# Reshaping a minibinder against the ATP synthase epsilon chain

The starting design was a 66-residue minibinder that laid a helix, a strand and a loop against the ATP synthase epsilon chain from Candidatus Desantisbacteria.

Target sequence, possibly a single domain of the protein: MSMDFKLITPERIVAEGQTEMIIAPGNDGELGVLSFHTPILSTLKAGKIQIKQNGNYKEFDIDKGFIEVSENKANILTHRAVEVV

Starting binder: MSRRRLRRFRIILYDENAEEVPIDGLRRVSDGVYEIEVFLPLEDAELFVRMYEKYLGIPVELVPVE

The two are predicted to dock like this:
Amino acid sequence: MSMDFKLITPERIVAEGQTEMIIAPGNDGELGVLSFHTPILSTLKAGKIQIKQNGNYKEFDIDKGFIEVSENKANILTHRAVEVV
Amino acid sequence: MSRRRLRRFRIILYDENAEEVPIDGLRRVSDGVYEIEVFLPLEDAELFVRMYEKYLGIPVELVPVE
């Protein structure tokens, strides 16, 4: 099972597509989001976001931001996102 | 097609307390008025506006540059 996602900054769409799972650095602790999660709107602190895509994990260092999940789509907005290789 | 084209927009926020929210890159235009420029397709710029409005509970405008 998967959900749509976008990870975007003011200057570009950093990543988008289908994901099996997102682990995000919420202000009150890590947020784990799977497909068909209940609606959520939360702030993110600077840290690492993990996105599972096609059975592989991608990891990004992000600055402060937001995550919105609804209708099986996750939108992550942050000022800066850099993939950790 | 036109919704996928990269465009420059100004996002204008009307809130003296914008510093209390996780928005980096804001420029103060005047008292209680802040802006940030984005270079994104229209759909994604609208996403920023919607999320700022939801989180801040304040008026937010989207203005094309050009």

The binder's second helix lay across the target's strands, covering a hydrophobic patch formed by Ile8, Leu41, Phe66 and Leu77, with salt bridges to target Lys6 and Glu68. Its third strand made a backbone hydrogen bond with target Pro10, while its loop around Ile23 reached target Phe66 and His79.

All structures and binding outcomes here are predictions, with no laboratory measurements behind them. Each mutant was built from, and compared with, the best design up to that point, called the working design.

## The strand beside target Pro10

The first substitution, p.Leu40Met, replaced a strand leucine that rested against target Pro10 and Arg12. Next to the working design, the mutant was predicted to bind far worse. It had no reliable bound arrangement. Methionine is also hydrophobic, so the difference may lie in its longer, more flexible shape.

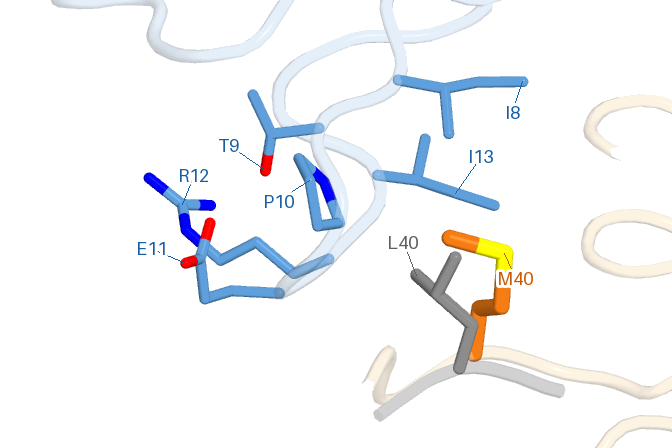
The p.Leu40Met site near target Pro10 and Arg12, with the old side chain gray, the new one orange and target residues blue. Each close-up shows one of several predicted models, with close polar atoms joined by dashes; only those that persist from model to model count as bonds in the text.

Next, p.Leu40Val changed the same leucine, while p.Arg4His replaced a loop arginine that only grazed target Glu16. This mutant was expected to bind far less tightly. Its placement was also uncertain. Valine may be too short here, although the two substitutions were not separated.

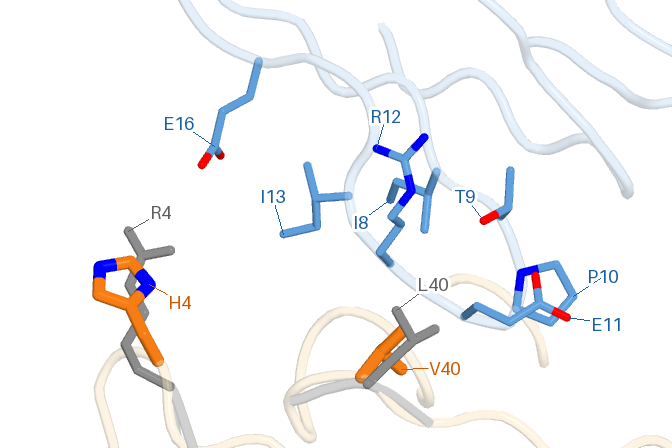
Substitutions p.Leu40Val and p.Arg4His, with target Pro10, Arg12 and Glu16.

## The helix and its neighboring strand

In the helix, p.Met51Ile replaced a methionine touching target Phe66, Ile67, Glu68 and Leu77. After this substitution, predicted affinity was higher, and the mutant became the working design. Isoleucine kept all those partners except Ile67. Its stiffer, branched side chain may cover the patch while giving up less freedom on binding.

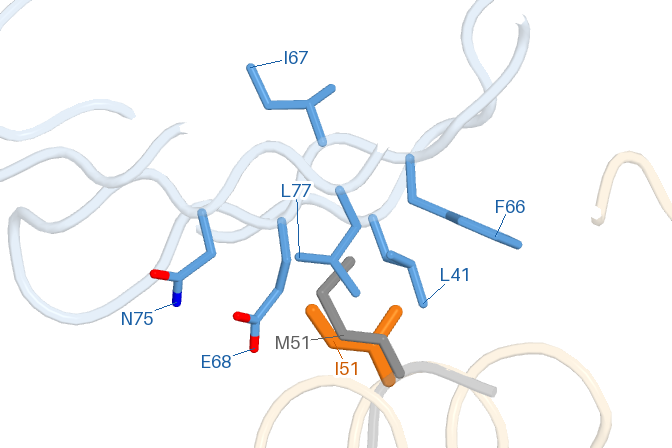
Substitution p.Met51Ile among target Phe66, Ile67, Glu68 and Leu77.

Another mutant combined p.Ile36Leu, at a strand position brushing target Pro10, with p.Ile51Met, over target Phe66, Glu68 and Leu77. Following these changes, the modelled binder held on more weakly. Leu36 made fuller contact with Pro10, and Met51 kept the same partners. Given the previous result, the return to methionine was the likelier cause.

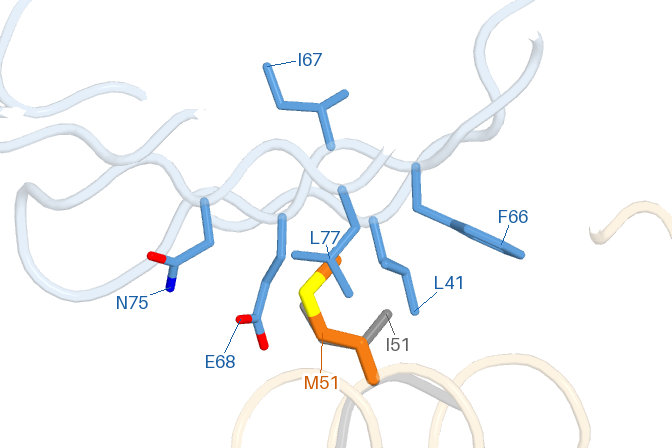
Substitution p.Ile51Met facing target Phe66, Glu68 and Leu77.

The substitution p.Tyr52Gln exchanged a helix tyrosine lying against target Phe66 for a polar amide. The model estimated that this greatly diminished binding. Gln52 still reached Phe66 and the binder's loop gained contacts, but binder Asp44 and Leu47 lost target Ile8 and Leu77, respectively. An amide is probably a poor replacement for a ring beside phenylalanine.

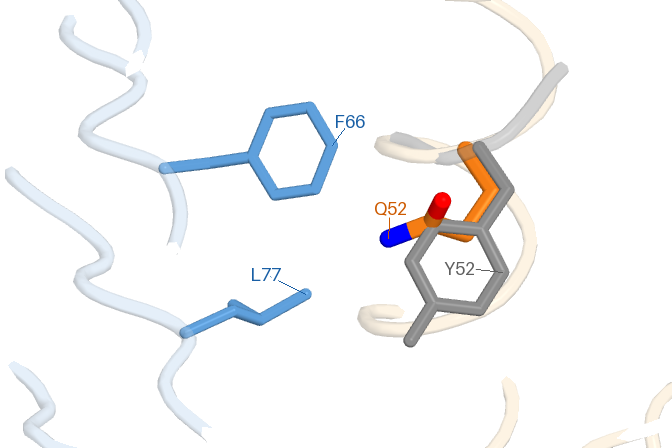
Substitution p.Tyr52Gln beside target Phe66 and Leu77.

Back on the strand, p.Leu40Thr replaced the leucine, which now touched target Ile8, Pro10 and Arg12. Compared with the working design, predicted binding was far worse. Threonine only skimmed target Thr9 and Pro10, and was probably too short and polar to fill the space.

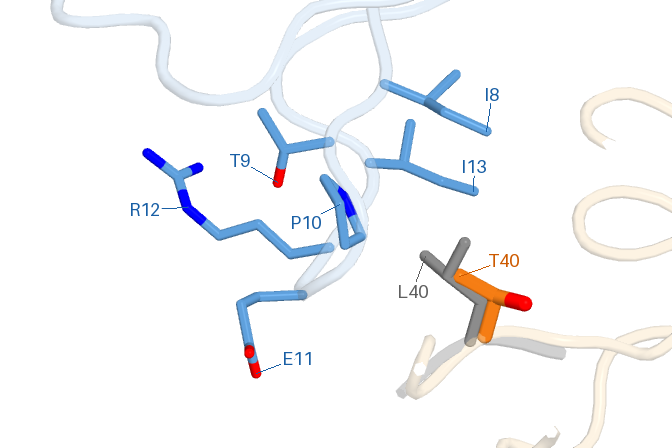
Substitution p.Leu40Thr near target Ile8, Thr9, Pro10 and Arg12.

The pair p.Glu37Leu and p.Tyr55Phe altered a strand residue at the fringe of target Pro10 and a helix residue covering target Leu41, Thr43 and Phe66. The mutant was expected to bind about as well as the working design, and was not carried forward. Both positions kept their contacts, suggesting that the tyrosine hydroxyl mattered little, unless the two effects cancelled.

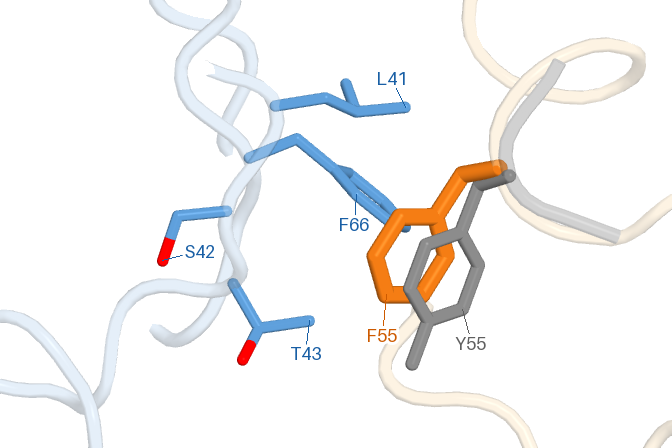
Substitution p.Tyr55Phe over target Leu41, Thr43 and Phe66.

Then p.Leu40Tyr was paired with p.Phe48Asn. The leucine had touched target Ile8, Pro10 and Arg12, and the helix phenylalanine had spanned target Ile8, Thr9, Pro10 and Leu77. After both substitutions, computed affinity was far lower. No dependable complex emerged. Crowding at one position and lost hydrophobic surface at the other could each have contributed.

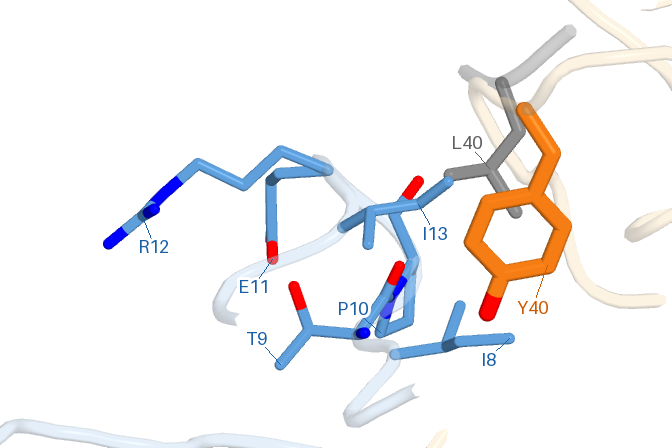
Substitution p.Leu40Tyr beside target Ile8, Pro10 and Arg12.

## The helix's aromatic side chains

With p.Tyr52Phe, the binder ring against target Phe66 shed its hydroxyl. Following this change, the binder was predicted to bind more strongly, and Phe52 joined Ile51 in the working design. The ring still met Phe66, while the binder's loop rearranged: Val21 reached Phe66, Pro22 formed a backbone hydrogen bond with target Gly65, and Ile23 traded Phe66 for target Thr78. Contacts with target Lys64 and Leu41 were also lost, but a wholly nonpolar ring seemed to suit this spot.

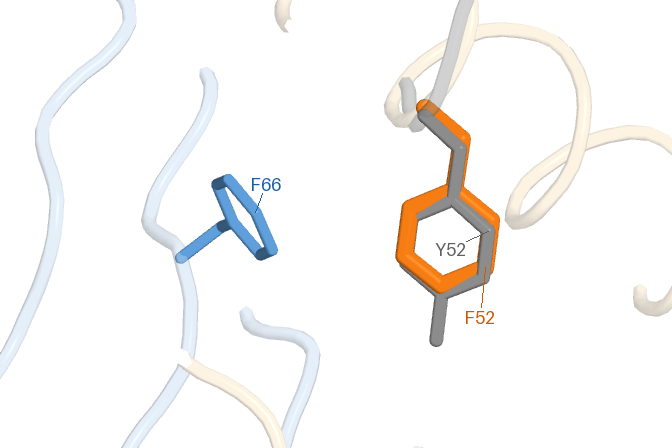
Substitution p.Tyr52Phe against target Phe66.

One helical turn along, p.Tyr55Leu replaced a ring touching target Thr43 and Phe66. The model estimated that binding diminished. Leucine kept Phe66 but exchanged Thr43 for target Leu41, and binder Arg50 lost its salt bridge to target Glu68. A ring may span this surface better.

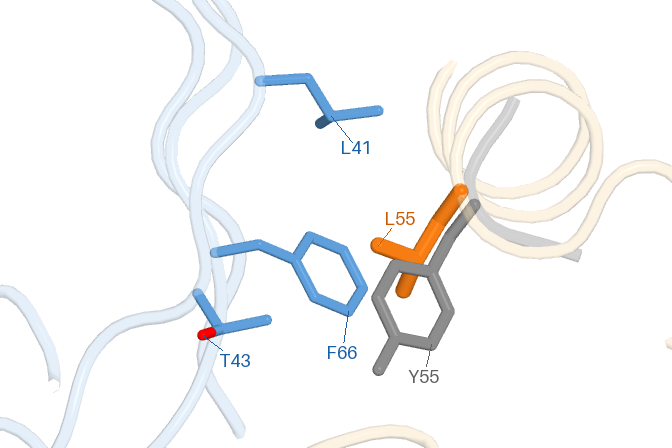
Substitution p.Tyr55Leu with target Leu41, Thr43 and Phe66.

The substitution p.Phe48Ala put a methyl group in place of the ring over target Ile8, Thr9, Pro10 and Leu77. Next to the working design, this mutant bound far worse in the prediction. Alanine reached only Leu77, probably leaving a hollow in the middle of the interface.

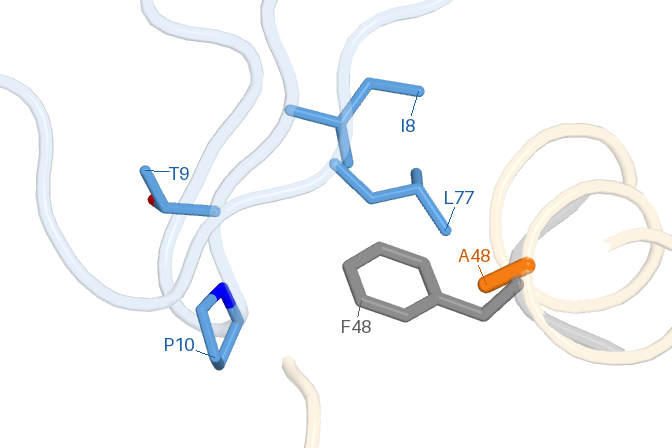
Substitution p.Phe48Ala facing target Ile8, Thr9, Pro10 and Leu77.

In p.Phe52Leu, an aliphatic side chain replaced the binder ring beside target Phe66. The mutant was expected to bind less tightly. Leucine still touched Phe66, but surrounding contacts shifted, with binder Asp44 losing target Ile8 and binder Leu47 moving from target Leu77 to Ile8. Hydrophobicity alone apparently could not replace the ring's size and flatness.

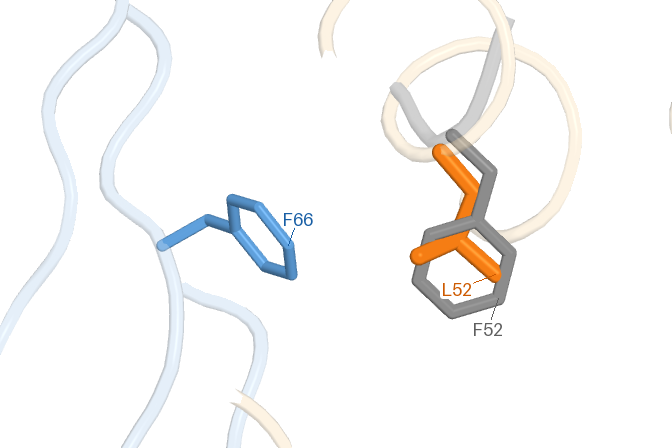
Substitution p.Phe52Leu next to target Phe66.

## From target Pro10 across to Glu68

The next mutant combined p.Leu40Ala, at the contact with target Ile8, Pro10 and Arg12, and p.Ile51Met, at the contact with target Phe66, Glu68 and Leu77. Afterward, predicted affinity was far lower. The binder could not be placed reliably. Earlier designs had docked with Met51, so suspicion fell mainly on the small alanine, though it was never tested alone.

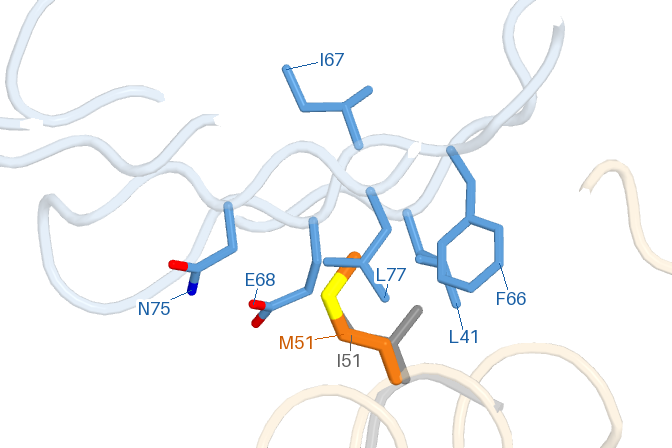
Substitution p.Ile51Met near target Phe66, Glu68 and Leu77.

On its own, p.Leu40Tyr put a ring where leucine had met target Ile8, Pro10 and Arg12. Following this substitution, modelled binding was far weaker. Again there was no convincing bound structure. With larger and smaller replacements both faring badly, the site appeared to need leucine's particular shape.

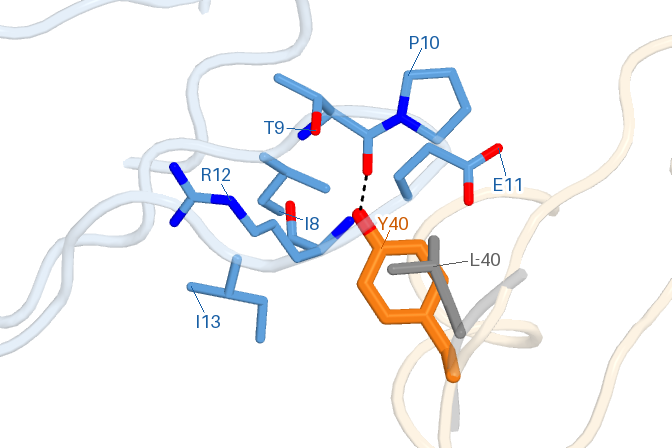
Substitution p.Leu40Tyr along the target segment from Ile8 to Ile13.

Together, p.Val38Met and p.Phe52Val changed a strand valine resting on target Pro10 and the ring against target Phe66. The model estimated a large drop in binding. Met38 kept Pro10, whereas Val52 lost Phe66 and only brushed target Leu77. Losing the ring would fit the other results at position 52, but methionine may have contributed.

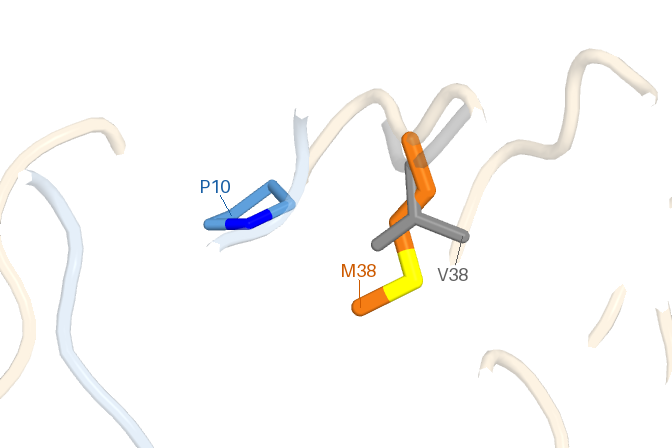
Substitution p.Val38Met beside target Pro10.

With p.Tyr55Val, a short branched residue replaced the ring over target Thr43 and Phe66. Relative to the working design, predicted binding was worse. Like leucine before it, valine touched target Leu41 and Phe66 but missed Thr43, again suggesting that a ring's reach was useful.

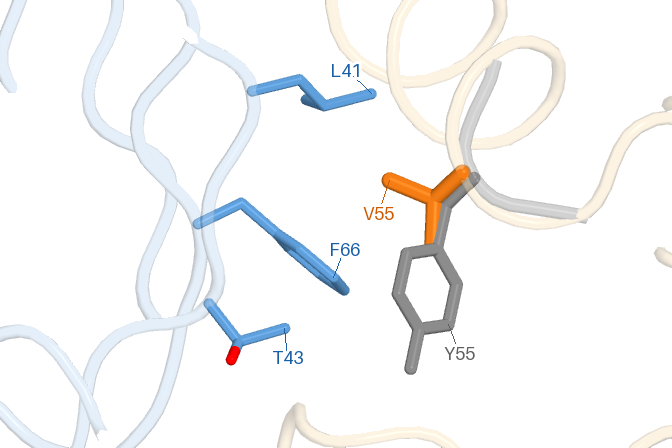
Substitution p.Tyr55Val near target Leu41, Thr43 and Phe66.

The substitution p.Arg50Pro replaced a helix arginine that formed a salt bridge with target Glu68. This mutant was expected to bind far less tightly. Proline made no lasting target contact, binder Leu47 lost target Leu77, and binder Phe48 lost target Thr9 and Pro10. Proline cannot donate a backbone hydrogen bond, so it probably distorted the helix as well as removing the charge.

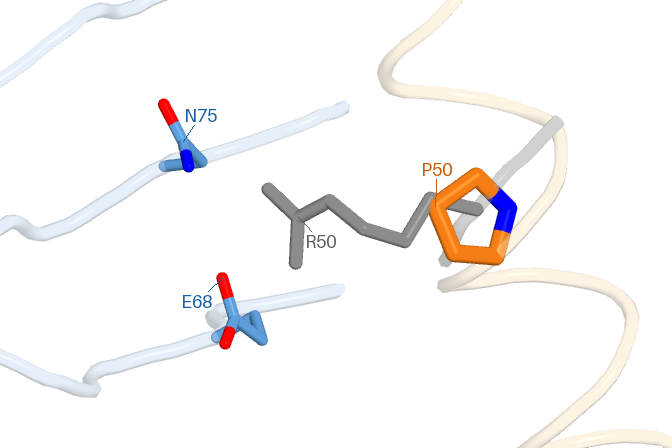
Substitution p.Arg50Pro with target Glu68 and Asn75.

## The loop near target His79

The pair p.Ile23Phe and p.Leu47Thr changed a loop isoleucine touching target Thr78 and His79, and a helix leucine touching target Asn75 and Leu77. After these substitutions, predicted affinity was higher, and both entered the working design. Phe23 kept the old partners and added target Pro10, Phe66 and Leu77, while Thr47 retained only Asn75. Binder Asp24 gained a backbone hydrogen bond to His79, and binder Pro41 reached target Ile13. The new ring plausibly filled spare hydrophobic space, although neither substitution was made alone.

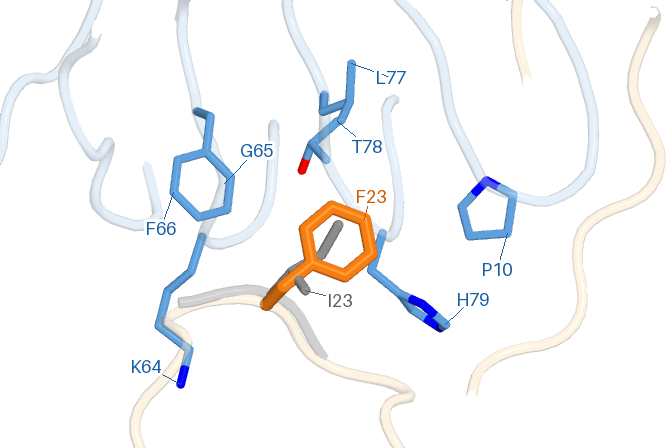
Substitution p.Ile23Phe among target Pro10, Phe66, Leu77, Thr78 and His79.

Then p.Phe23Ser put a small polar residue in place of that ring amid target Pro10, Phe66, Leu77, Thr78 and His79. Following the change, the binder was predicted to bind more weakly. Serine had no persistent target contact, and binder Asp24 lost its hydrogen bond to His79. This supported a role for the ring without revealing what Thr47 contributed.

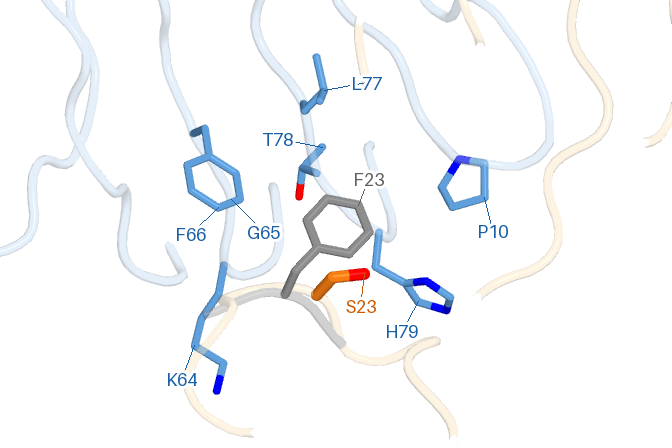
Substitution p.Phe23Ser near target Pro10, Phe66, Leu77, Thr78 and His79.

## The whole interface

The best design carried p.Ile23Phe, p.Leu47Thr, p.Met51Ile and p.Tyr52Phe. It was predicted to bind far better than the starting design, with a confidently modelled interface.

Final binder: MSRRRLRRFRIILYDENAEEVPFDGLRRVSDGVYEIEVFLPLEDAETFVRIFEKYLGIPVELVPVE

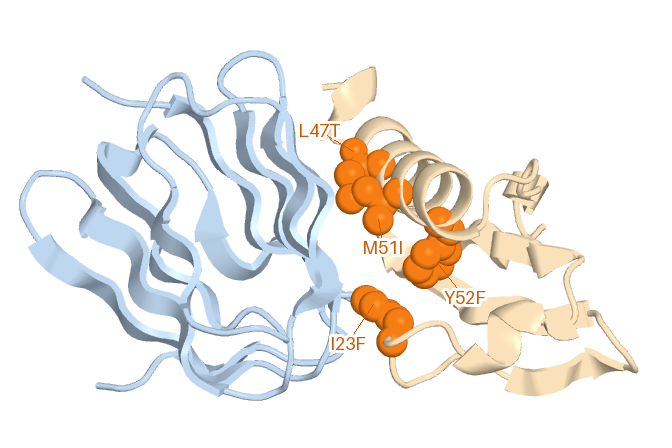
The final complex, with the target pale blue, the binder pale orange and side chains that differ from the start as orange spheres.

For this target, the predictions favored close hydrophobic coverage of Ile8, Pro10, Phe66 and Leu77. On the binder, that meant leucine at position 40, phenylalanine at 23, 48 and 52, isoleucine over methionine at 51, and a ring at 55, where tyrosine and phenylalanine appeared comparable. Around this core, the final model had salt bridges from binder Glu43 and Asp44 to target Lys6, from binder Arg50 and Lys54 to target Glu68, and from binder Asp24 to target Lys64. Backbone hydrogen bonds tied binder Pro22 and Phe39 to target Gly65 and Pro10.

The predictions argued against replacing binder Leu40, even with another hydrophobic residue, against trading the interface rings for smaller or polar side chains, and against putting proline in the middle of the binding helix.